Swapping side chains at an antibody interface on a bacterial nucleotidyltransferase domain

The target is a nucleotidyltransferase domain-containing protein from Bacteria. The antibody covers a patch built mostly from helices, with neighboring loops at its edges. The patch mixes acidic and basic side chains around an exposed tryptophan, and an isoleucine lies on a nearby loop. A binder here must therefore satisfy charges of both signs and also cover greasy and aromatic surface.

Target sequence: MVHRIVERFGPEKIILFGSHARGDAGPDSDVDLLVVMPVTGSKRDKMVEIGVALHDIPLPKDIIVTTPEDFEWRKEIVGTIERSAVQEGKVLYARTEYGAIHAPRSRVRAHSPSAA

Starting antibody, heavy and light variable domains: VH: EVKLHQSGAELVNPGASVKISCKAPGYDLTTIGIEWVKQRPGHGLEWIGEIWPGLGIINYNEKFKDKATFTADTSSNTAYMQLSSLTSDDSAVYYCAKKPFTYWGQGTTVTVSS VL: DIELTQSPSSMYASLGERVTITCKASQDIDDDVNWFQQKPGKSPKTLIYHADNLADGVPSRFSGSGSGQDYSLIISSLEFEDMGIYYCLQLDERPYTFGGGTKLELK

In silico complex, binder last:
Amino acid sequence: MVHRIVERFGPEKIILFGSHARGDAGPDSDVDLLVVMPVTGSKRDKMVEIGVALHDIPLPKDIIVTTPEDFEWRKEIVGTIERSAVQEGKVLYARTEYGAIHAPRSRVRAHSPSAA
Amino acid sequence: EVKLHQSGAELVNPGASVKISCKAPGYDLTTIGIEWVKQRPGHGLEWIGEIWPGLGIINYNEKFKDKATFTADTSSNTAYMQLSSLTSDDSAVYYCAKKPFTYWGQGTTVTVSS
Amino acid sequence: DIELTQSPSSMYASLGERVTITCKASQDIDDDVNWFQQKPGKSPKTLIYHADNLADGVPSRFSGSGSGQDYSLIISSLEFEDMGIYYCLQLDERPYTFGGGTKLELK
Repeated sequence: MVHRIVERFGPEKIILFGSHARGDAGPDSDVDLLVVMPVTGSKRDKMVEIGVALHDIPLPKDIIVTTPEDFEWRKEIVGTIERSAVQEGKVLYARTEYGAIHAPRSRVRAHSPSAA
Repeated sequence: EVKLHQSGAELVNPGASVKISCKAPGYDLTTIGIEWVKQRPGHGLEWIGEIWPGLGIINYNEKFKDKATFTADTSSNTAYMQLSSLTSDDSAVYYCAKKPFTYWGQGTTVTVSS
Repeated sequence: DIELTQSPSSMYASLGERVTITCKASQDIDDDVNWFQQKPGKSPKTLIYHADNLADGVPSRFSGSGSGQDYSLIISSLEFEDMGIYYCLQLDERPYTFGGGTKLELK
């Protein structure tokens, strides 16, 4: 699931939150993901787009989209999903200069610009 | 205490440009976003856009994309908005605010002479 | 663009009265509503952020409530200093938009 979101949408960060992040998930609990990515339109439309891309995955899931700039101010606001994600969440993916949480020291393809 | 301080009133000719400053002594401009708002009677308030200097992000309201340009100087802790090709429709009070509108600057009145 | 409709556009109220001002959004805005006050010749002052969070230094007689498309600003007991124009604004989707305002005057 995370790998497909990364490949198709190029997010900056993906954070697991909710009951699965707290460790109190039941058998029917949703996997709650906050996807931090640039959006040039509606965040809600992007949420739908990601949901469609994951439609074949039988796991119950809830995908919320935020932008990098909205993540920065909303994470300080009581009652936001961004704040909940920072307080209780687990980072599953973060883009760095090499596109991963851990900067791989052996990424040989990081230098070459993509040929068409 | 004054956390955002804007530059003074401007009286300008049609076709000119004006640059409004928003000094942020109560904040660190590298860690916050600044919003810009236009207010005039009969047209309400309009969001012009935002700048996030620390993130390198600028978002314009499409209505103002060809009118307003945002910059910031983090060394002087000051955000700027330039308004170009001024017309009488640009006569208004302009505000900066700390995102998400938690504190507003005092406003800058721009008057475009007829 | 998300349209915010404030009601009433103007009102008169007495000192000590409970005042309610409403803001209806054209779609669900997920509590992404601020309320601010503007007095004549003055800059706006934020009262409430994220639907119901009281801003620093704002008297506790101000409160916010609502969800979805329907939000309210409440003044539990009107004081003389509360005269002015009240606005809602949404921060759910860009471009951010403002309500038309509610002018509050003493009876």

Residues are numbered sequentially along each chain, not by an antibody scheme. Nothing here was tested at the bench: the structures are computed, and each verdict comes from how well a structure predictor rated the modelled interface. Each trial altered the best design so far, and its swaps were kept only if that rating improved.

In the starting model, the heavy chain lay over the acidic side of the patch. Trp52, Leu55 and Ile57 of its second loop covered target Glu69, with Trp52 also reaching target Glu72 and Trp73, and Leu55 reaching Glu72. Asn59 hydrogen-bonded to Glu69, while Lys99 and Pro100 of the third loop lay against Trp73. The light chain held the basic side: its Asp32 paired with target Arg74, its Asp92 with Arg44, and its Arg94 with Asp70. Light Tyr49 and His50 covered target Ile77.

The first trial was heavy Glu50Arg, in the second loop. The swap was strongly disfavored by the calculation. Glu50 had only grazed target Glu69, an acid near an acid, and Arg50 formed a salt bridge with it. Yet heavy Asn59 lost its hydrogen bond to Glu69, and light Arg94 lost its salt bridge with target Asp70. The new charge pair probably did not make up for those losses.

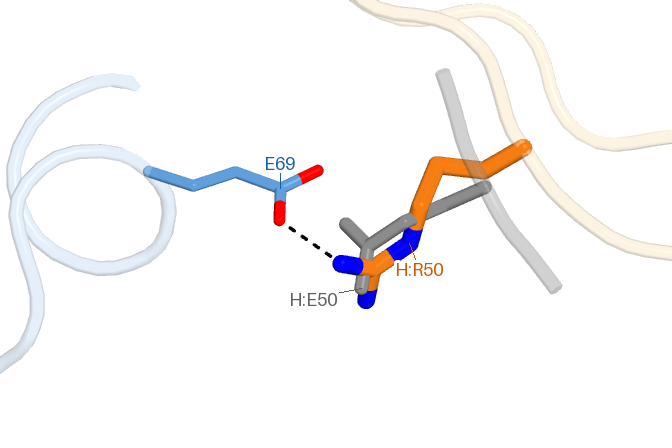
Heavy Glu50Arg beside target Glu69, with the old side chain in gray, the new one in orange and the target in blue. Dashes in these pictures mark polar contacts in a single prediction; the text follows the consensus of the predictions, so the two can differ.

The second trial was heavy Lys99Met, in the third loop. The swap was favored by the calculation, and Met99 was carried forward. Both side chains lay against target Trp73, but methionine has no charge to keep solvated, which probably suits an aromatic surface better. The gain came despite lost light-chain contacts: His50 left target Gly79 and Thr80, and Asn53 lost a hydrogen bond to the backbone of Val78.

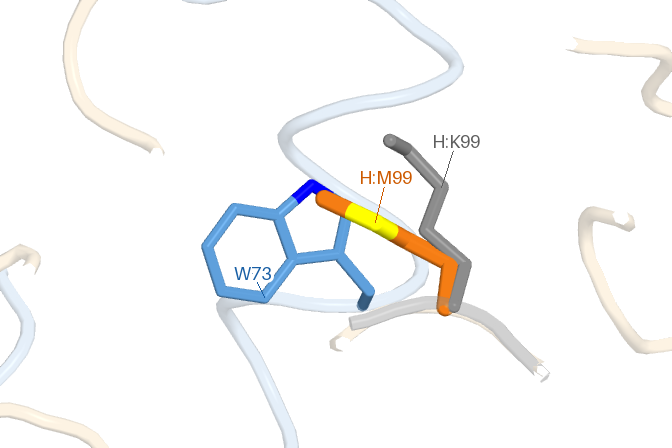
Heavy Lys99Met at target Trp73, with the old binder laid onto the new pose.

The third trial combined heavy Gly56Lys with light Asp30Glu, Asp32Ser and Asp92Asn. The set was neither favored nor disfavored by the calculation, so it was not kept. Light Glu30 gained a salt bridge with target Arg44, while Ser32 replaced the salt bridge from Asp32 to Arg74 with a hydrogen bond. Lys56 touched nothing steadily, and position 92 stayed at the margin near Lys43. A charge contact gained and another weakened may roughly have cancelled.

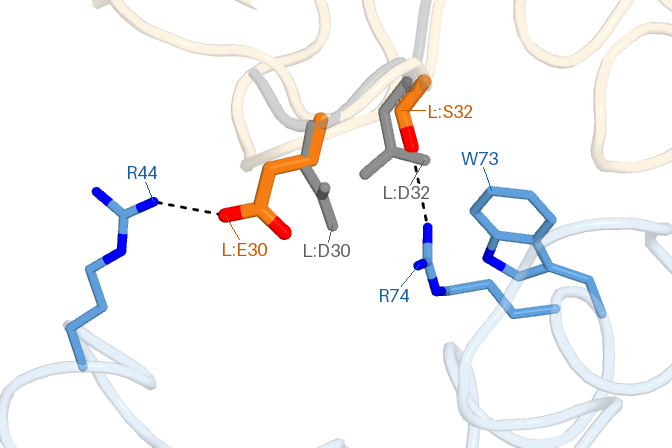
Light Asp32Ser and Asp30Glu near target Arg44, Trp73 and Arg74.

The fourth trial returned heavy Met99 to lysine and added light Asn53Leu, Ala55Gln and Tyr96Phe. The set was disfavored by the calculation. Lys99 kept only a slight contact with target Trp73, where Met99 had lain firmly. Leu53 grazed Ile77 and Val78 much as Asn53 had, Gln55 reached nothing, and Phe96 lost the marginal contacts of Tyr96 with Asp70 and Trp73. The weaker cover of Trp73 is a likely contributor, though the four swaps cannot be separated.

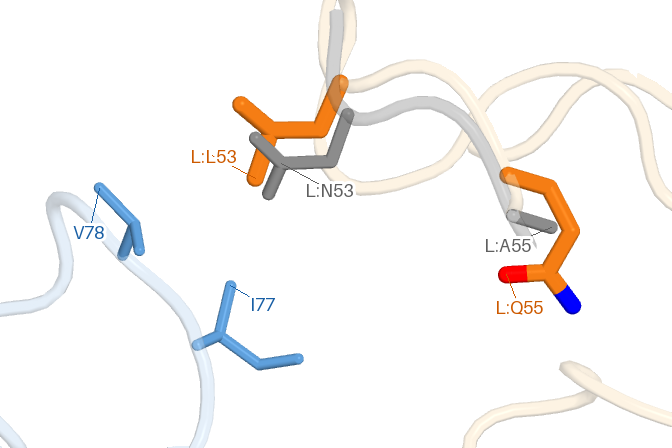
Light Asn53Leu and Ala55Gln near target Ile77 and Val78.

The fifth trial paired light Tyr49Gln, a framework position, with light His50Ser. The pair was strongly disfavored by the calculation. Tyr49 and His50 had both rested on target Ile77; Gln49 lost it entirely and Ser50 only brushed it. Two salt bridges appeared elsewhere, from light Asp92 to Arg44 and from light Arg94 to Glu69, without rescuing the prediction. Small or polar side chains probably leave the greasy isoleucine poorly covered.

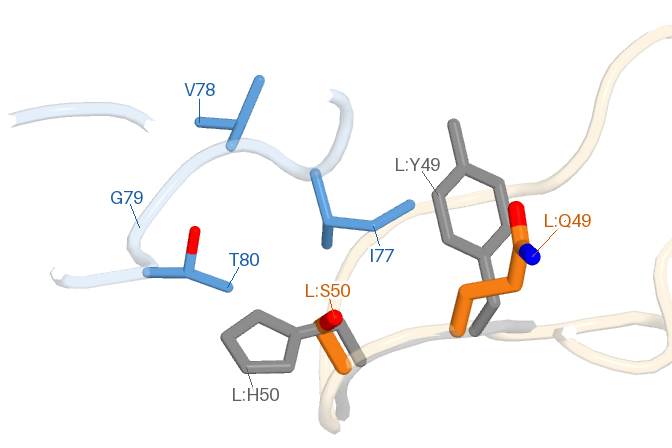
Light His50Ser and Tyr49Gln near target Ile77, Val78, Gly79 and Thr80.

The sixth trial paired light Asp32Tyr, in the first loop, with light Glu93Val, in the third. The pair was favored by the calculation, and both swaps were carried forward. Asp32 had made a salt bridge with target Arg74; Tyr32 gave that up but spread over Trp73, Arg74 and Thr80. The backbones of light Leu91 and Asp92 also gained hydrogen bonds to Arg74, while Tyr49 lost Ile77. Position 93 had no steady contact before or after. The broad aromatic ring at 32 probably helped, but the pair was never split.

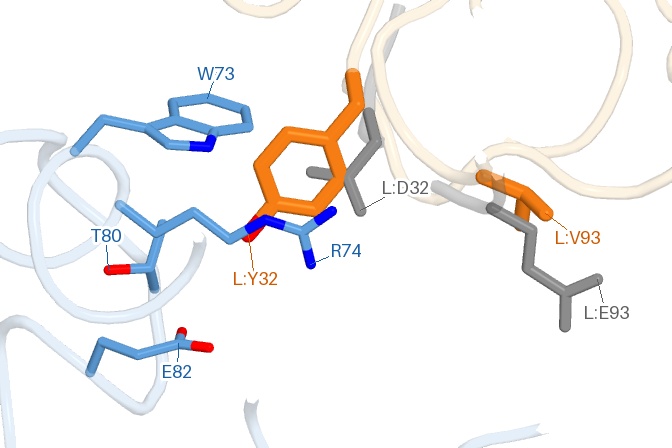
Light Asp32Tyr and Glu93Val, with target Trp73, Arg74, Thr80 and Glu82 drawn.

The seventh trial combined heavy Leu55Trp and Ile57Thr with light Tyr32Gln and His50Trp. The set was strongly disfavored by the calculation. Heavy Trp55 moved from Glu69 to Glu12, Pro68 and Glu72, while Thr57 kept Glu69 but lost Pro68. Light Gln32 kept only a hydrogen bond to Arg74, although Trp50 covered more surface than His50, including Trp73 and Ile77. Extra contact at one position evidently did not carry the set, and the loss of the Tyr32 ring may have hurt.

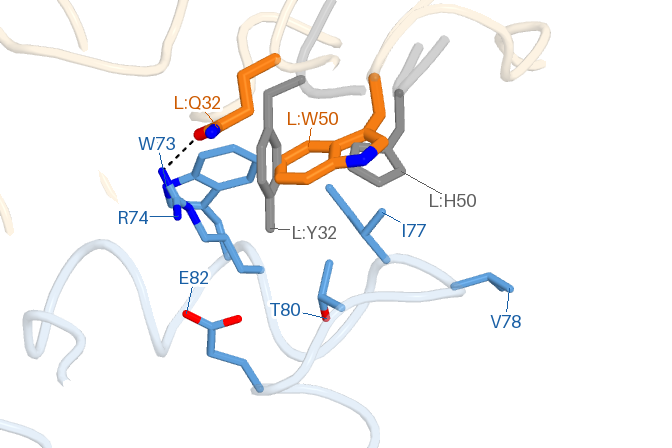
Light His50Trp and Tyr32Gln, with target Trp73, Arg74, Ile77, Val78, Thr80 and Glu82 drawn.

The eighth trial was light Ile29Val, in the first loop. The swap made no clear difference to the calculation and was not kept. Neither side chain had steady contact with the target, and the two are alike in character and close in size, so a flat result is unsurprising.

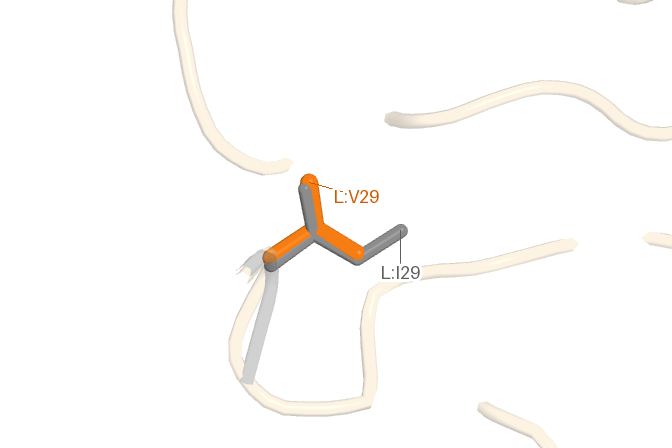
Light Ile29Val, with the old binder laid onto the new pose and no target residue close enough to draw.

The ninth trial was light Leu91Trp, in the third loop. The swap was strongly disfavored by the calculation. Leu91 had lain against target Trp73 while its backbone hydrogen-bonded to Arg74. With Trp91 the predictor could not settle on a reliable arrangement, so there are no new contacts to interpret. The side chain may simply be too large for this spot.

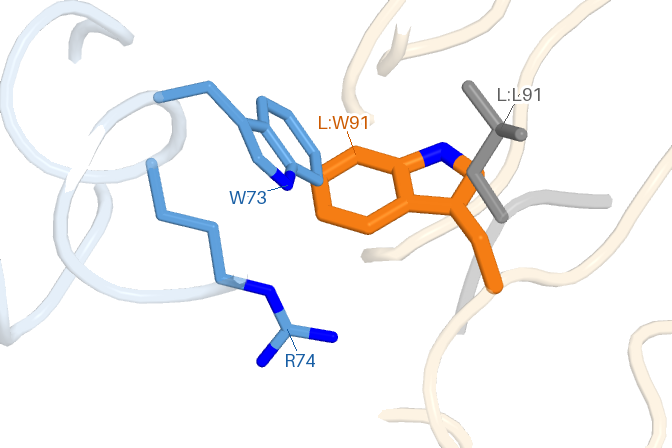
Light Leu91Trp near target Trp73 and Arg74.

The tenth trial paired heavy Leu55Arg with light Tyr96Arg. The pair was strongly disfavored by the calculation. Leu55 had covered target Glu69; Arg55 instead formed salt bridges with Glu12 and Glu72. Position 96 stayed at the margin near Asp70 and Trp73, and light Tyr49 regained Ile77. On paper these contacts look attractive, and they do not explain the result.

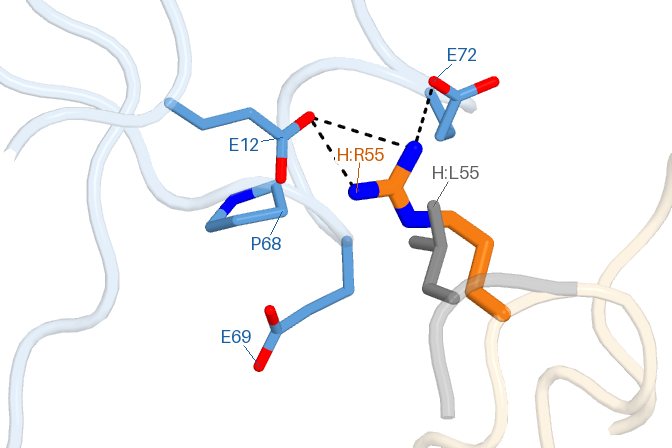
Heavy Leu55Arg near target Glu12, Pro68, Glu69 and Glu72.

The eleventh trial paired light Tyr32Asn with light Asp92Asn. The pair was strongly disfavored by the calculation. Tyr32 had covered target Trp73, Arg74 and Thr80, whereas Asn32 kept just a hydrogen bond to Arg74. The backbone hydrogen bonds from Leu91 and Asp92 to Arg74 vanished too, while Tyr49 regained Ile77 and His50 regained Gly79. A small polar side chain probably cannot replace the cover of a tyrosine, though the swap at 92 may share the blame.

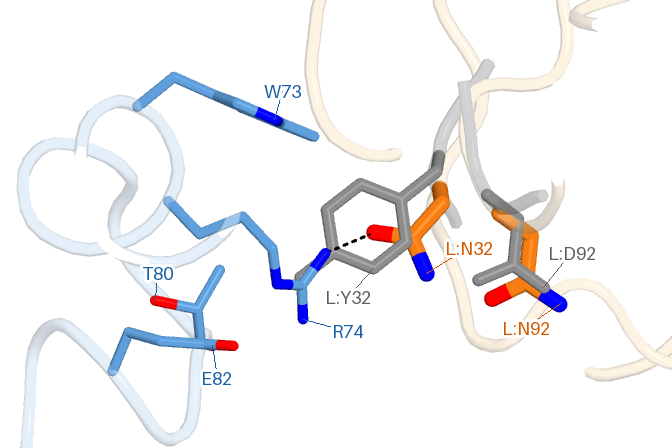
Light Tyr32Asn and Asp92Asn, with target Trp73, Arg74, Thr80 and Glu82 drawn.

The twelfth trial combined heavy Leu55Trp with light Tyr32Val, Arg94Tyr and Tyr96Val. The set was strongly disfavored by the calculation. Before it, Leu55 covered target Glu69, Tyr32 covered Trp73, Arg74 and Thr80, and Arg94 paired with Asp70. Afterward the modelled placement was too uncertain to read any contacts, so no single swap can be blamed.

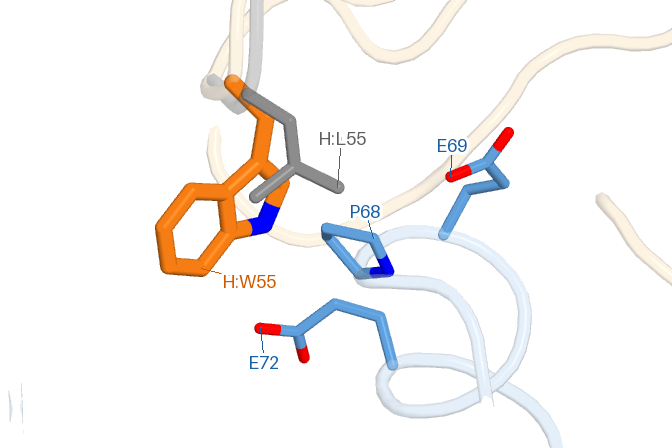
Heavy Leu55Trp near target Pro68, Glu69 and Glu72, with the variant laid onto the earlier design's pose.

The thirteenth trial combined light His50Leu, Asn53Leu, Leu91Tyr and Val93Ile. The set was favored by the calculation, and all four swaps were carried forward. Leu50 covered target Trp73 as well as Ile77, which His50 had covered alone. Leu53 grazed Ile77, Tyr91 stayed on Trp73, and Ile93 reached Gly41 and Ser42, where Val93 had touched nothing steadily. The antibody also shifted, bringing light Asp28 and Asp30 to Arg44 but costing Arg94 its salt bridge with Asp70 and the backbones of 91 and 92 their hydrogen bonds to Arg74. Greater nonpolar cover is a plausible reason, but the credit belongs to the set.

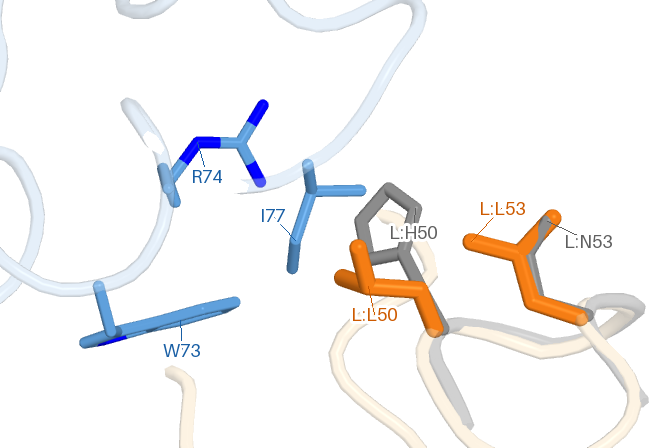
Light His50Leu and Asn53Leu near target Trp73, Arg74 and Ile77, with the old binder laid onto the new pose.

The fourteenth trial was light Ile93Glu. The swap was strongly disfavored by the calculation. Ile93 had rested on target Gly41 and Ser42; Glu93 kept Ser42 and formed a salt bridge with Arg44. The pose shifted again, however, and light Asp28 and Asp30 lost their contacts with Arg44, even as Arg94 regained its salt bridge with Asp70. Another acid near Arg44 was probably redundant, since two already served it.

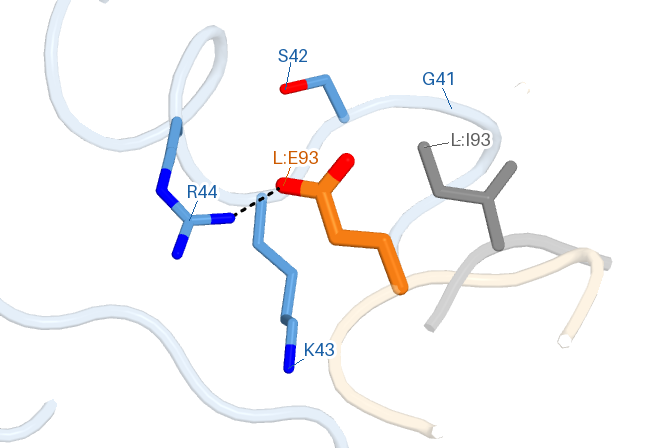
Light Ile93Glu near target Gly41, Ser42, Lys43 and Arg44.

The fifteenth trial paired heavy Ile57Gly with light Asp30Gly. The pair was disfavored by the calculation. Ile57 had covered target Glu69 and Asp30 had paired with Arg44; glycine, lacking a side chain, gave up the first contact and nearly all of the second. Heavy Asn59 also lost its hydrogen bond to Glu69. Light Asp92 gained a salt bridge with Lys43, which evidently did not compensate.

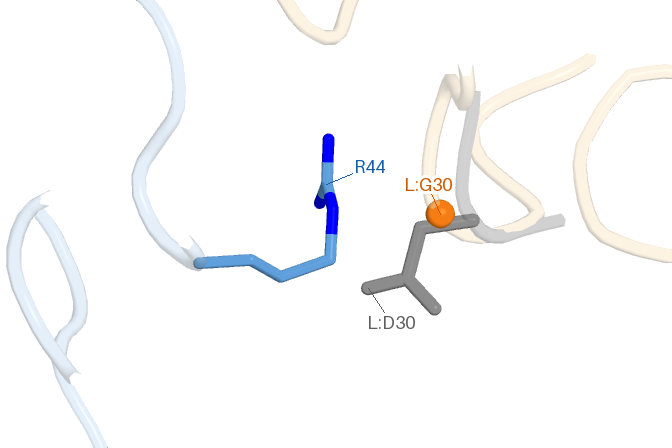
Light Asp30Gly near target Arg44.

The sixteenth trial was heavy Ile57Glu. The swap was strongly disfavored by the calculation. Glu57 still lay against target Glu69, but now as one negative charge beside another, and heavy Asn59 again lost its hydrogen bond there. Repulsion between the acids is the likely reason. New light-chain contacts, from Tyr32 to Asp70 and from Asp92 to Lys43, did not offset it.

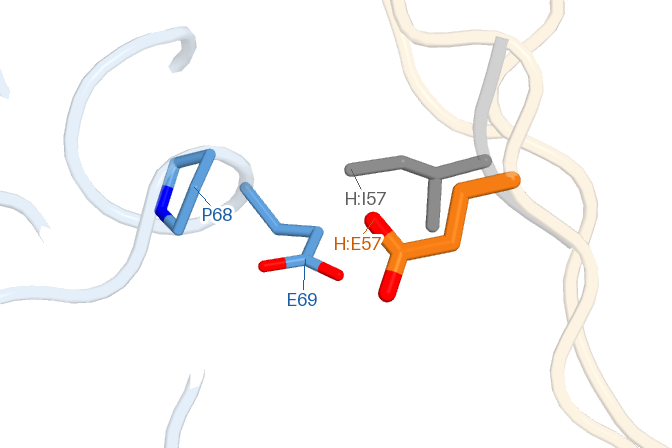
Heavy Ile57Glu near target Pro68 and Glu69.

The seventeenth trial paired heavy Trp52Arg with light Tyr91Phe. The pair was strongly disfavored by the calculation. Trp52 had spanned target Glu69, Glu72 and Trp73, and Tyr91 had lain on Trp73. No dependable arrangement emerged for the variant, so its contacts cannot explain the outcome or divide the blame.

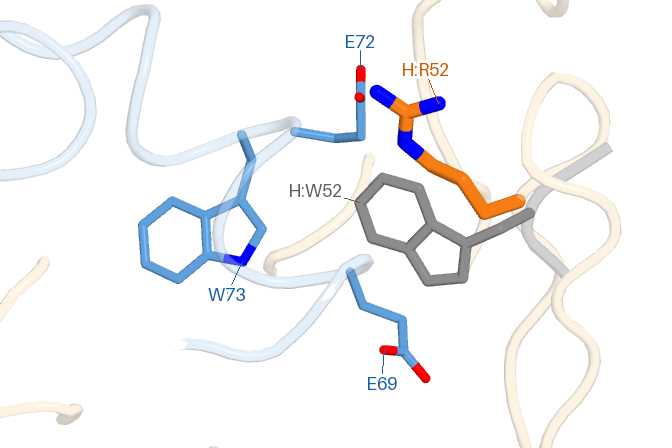
Heavy Trp52Arg near target Glu69, Glu72 and Trp73, with the variant laid onto the earlier design's pose.

That was the last trial, and the design from the thirteenth remained the best. It differs from the start by heavy Lys99Met and light Asp32Tyr, His50Leu, Asn53Leu, Leu91Tyr and Glu93Ile, and it was strongly favored over the start by the calculation.

Final antibody, heavy and light variable domains: VH: EVKLHQSGAELVNPGASVKISCKAPGYDLTTIGIEWVKQRPGHGLEWIGEIWPGLGIINYNEKFKDKATFTADTSSNTAYMQLSSLTSDDSAVYYCAKMPFTYWGQGTTVTVSS VL: DIELTQSPSSMYASLGERVTITCKASQDIDDYVNWFQQKPGKSPKTLIYLADLLADGVPSRFSGSGSGQDYSLIISSLEFEDMGIYYCLQYDIRPYTFGGGTKLELK

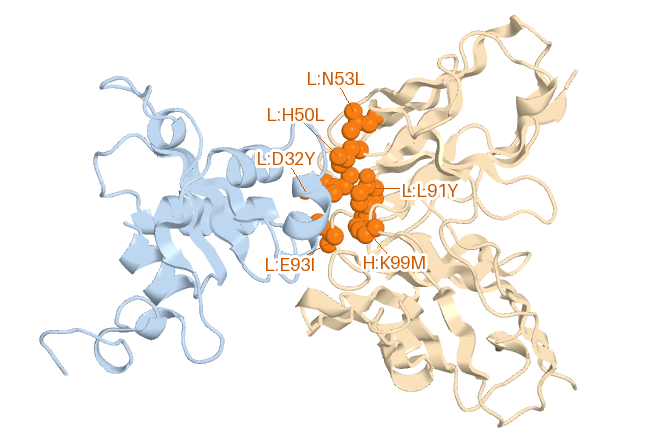
The whole final complex, with the target in pale blue, the binder in pale orange and the side chains that differ from the start as orange spheres.

What the predictions favor for this target is a nonpolar and aromatic center with charges placed around it. Target Trp73 is the hub, covered by heavy Trp52, Met99 and Pro100 and light Tyr32, Leu50 and Tyr91. At heavy 99, an uncharged, flexible side chain is preferred to lysine. At light 32, a broad aromatic side chain appears best: asparagine, glutamine and valine all fared badly there, though always alongside other swaps. Light 50 and its neighbor Tyr49 should cover Ile77 with nonpolar or aromatic surface, though tryptophan at 50 appeared only in a failed set. Light 91 accepts leucine or tyrosine, but tryptophan alone was strongly disfavored.

Over Glu69, heavy 55 and 57 are best left as leucine and isoleucine. Glutamate at 57 was clearly unwelcome on its own, and every other replacement at either position belonged to a disfavored set. Heavy Asn59 is worth protecting for its hydrogen bond to the same acid. On the basic side, light Asp28, Asp30 and Asp92 serve Arg44, while light 93 is better nonpolar than acidic in the final setting. Light Arg94 suits the acids, pairing with Glu69 in the final model.

The broadest caution is that a new salt bridge is not a gain in itself. Arginine at heavy 50 and glutamate at light 93 each formed one and were still strongly disfavored, so a charge should be added only where it leaves the existing contacts in place.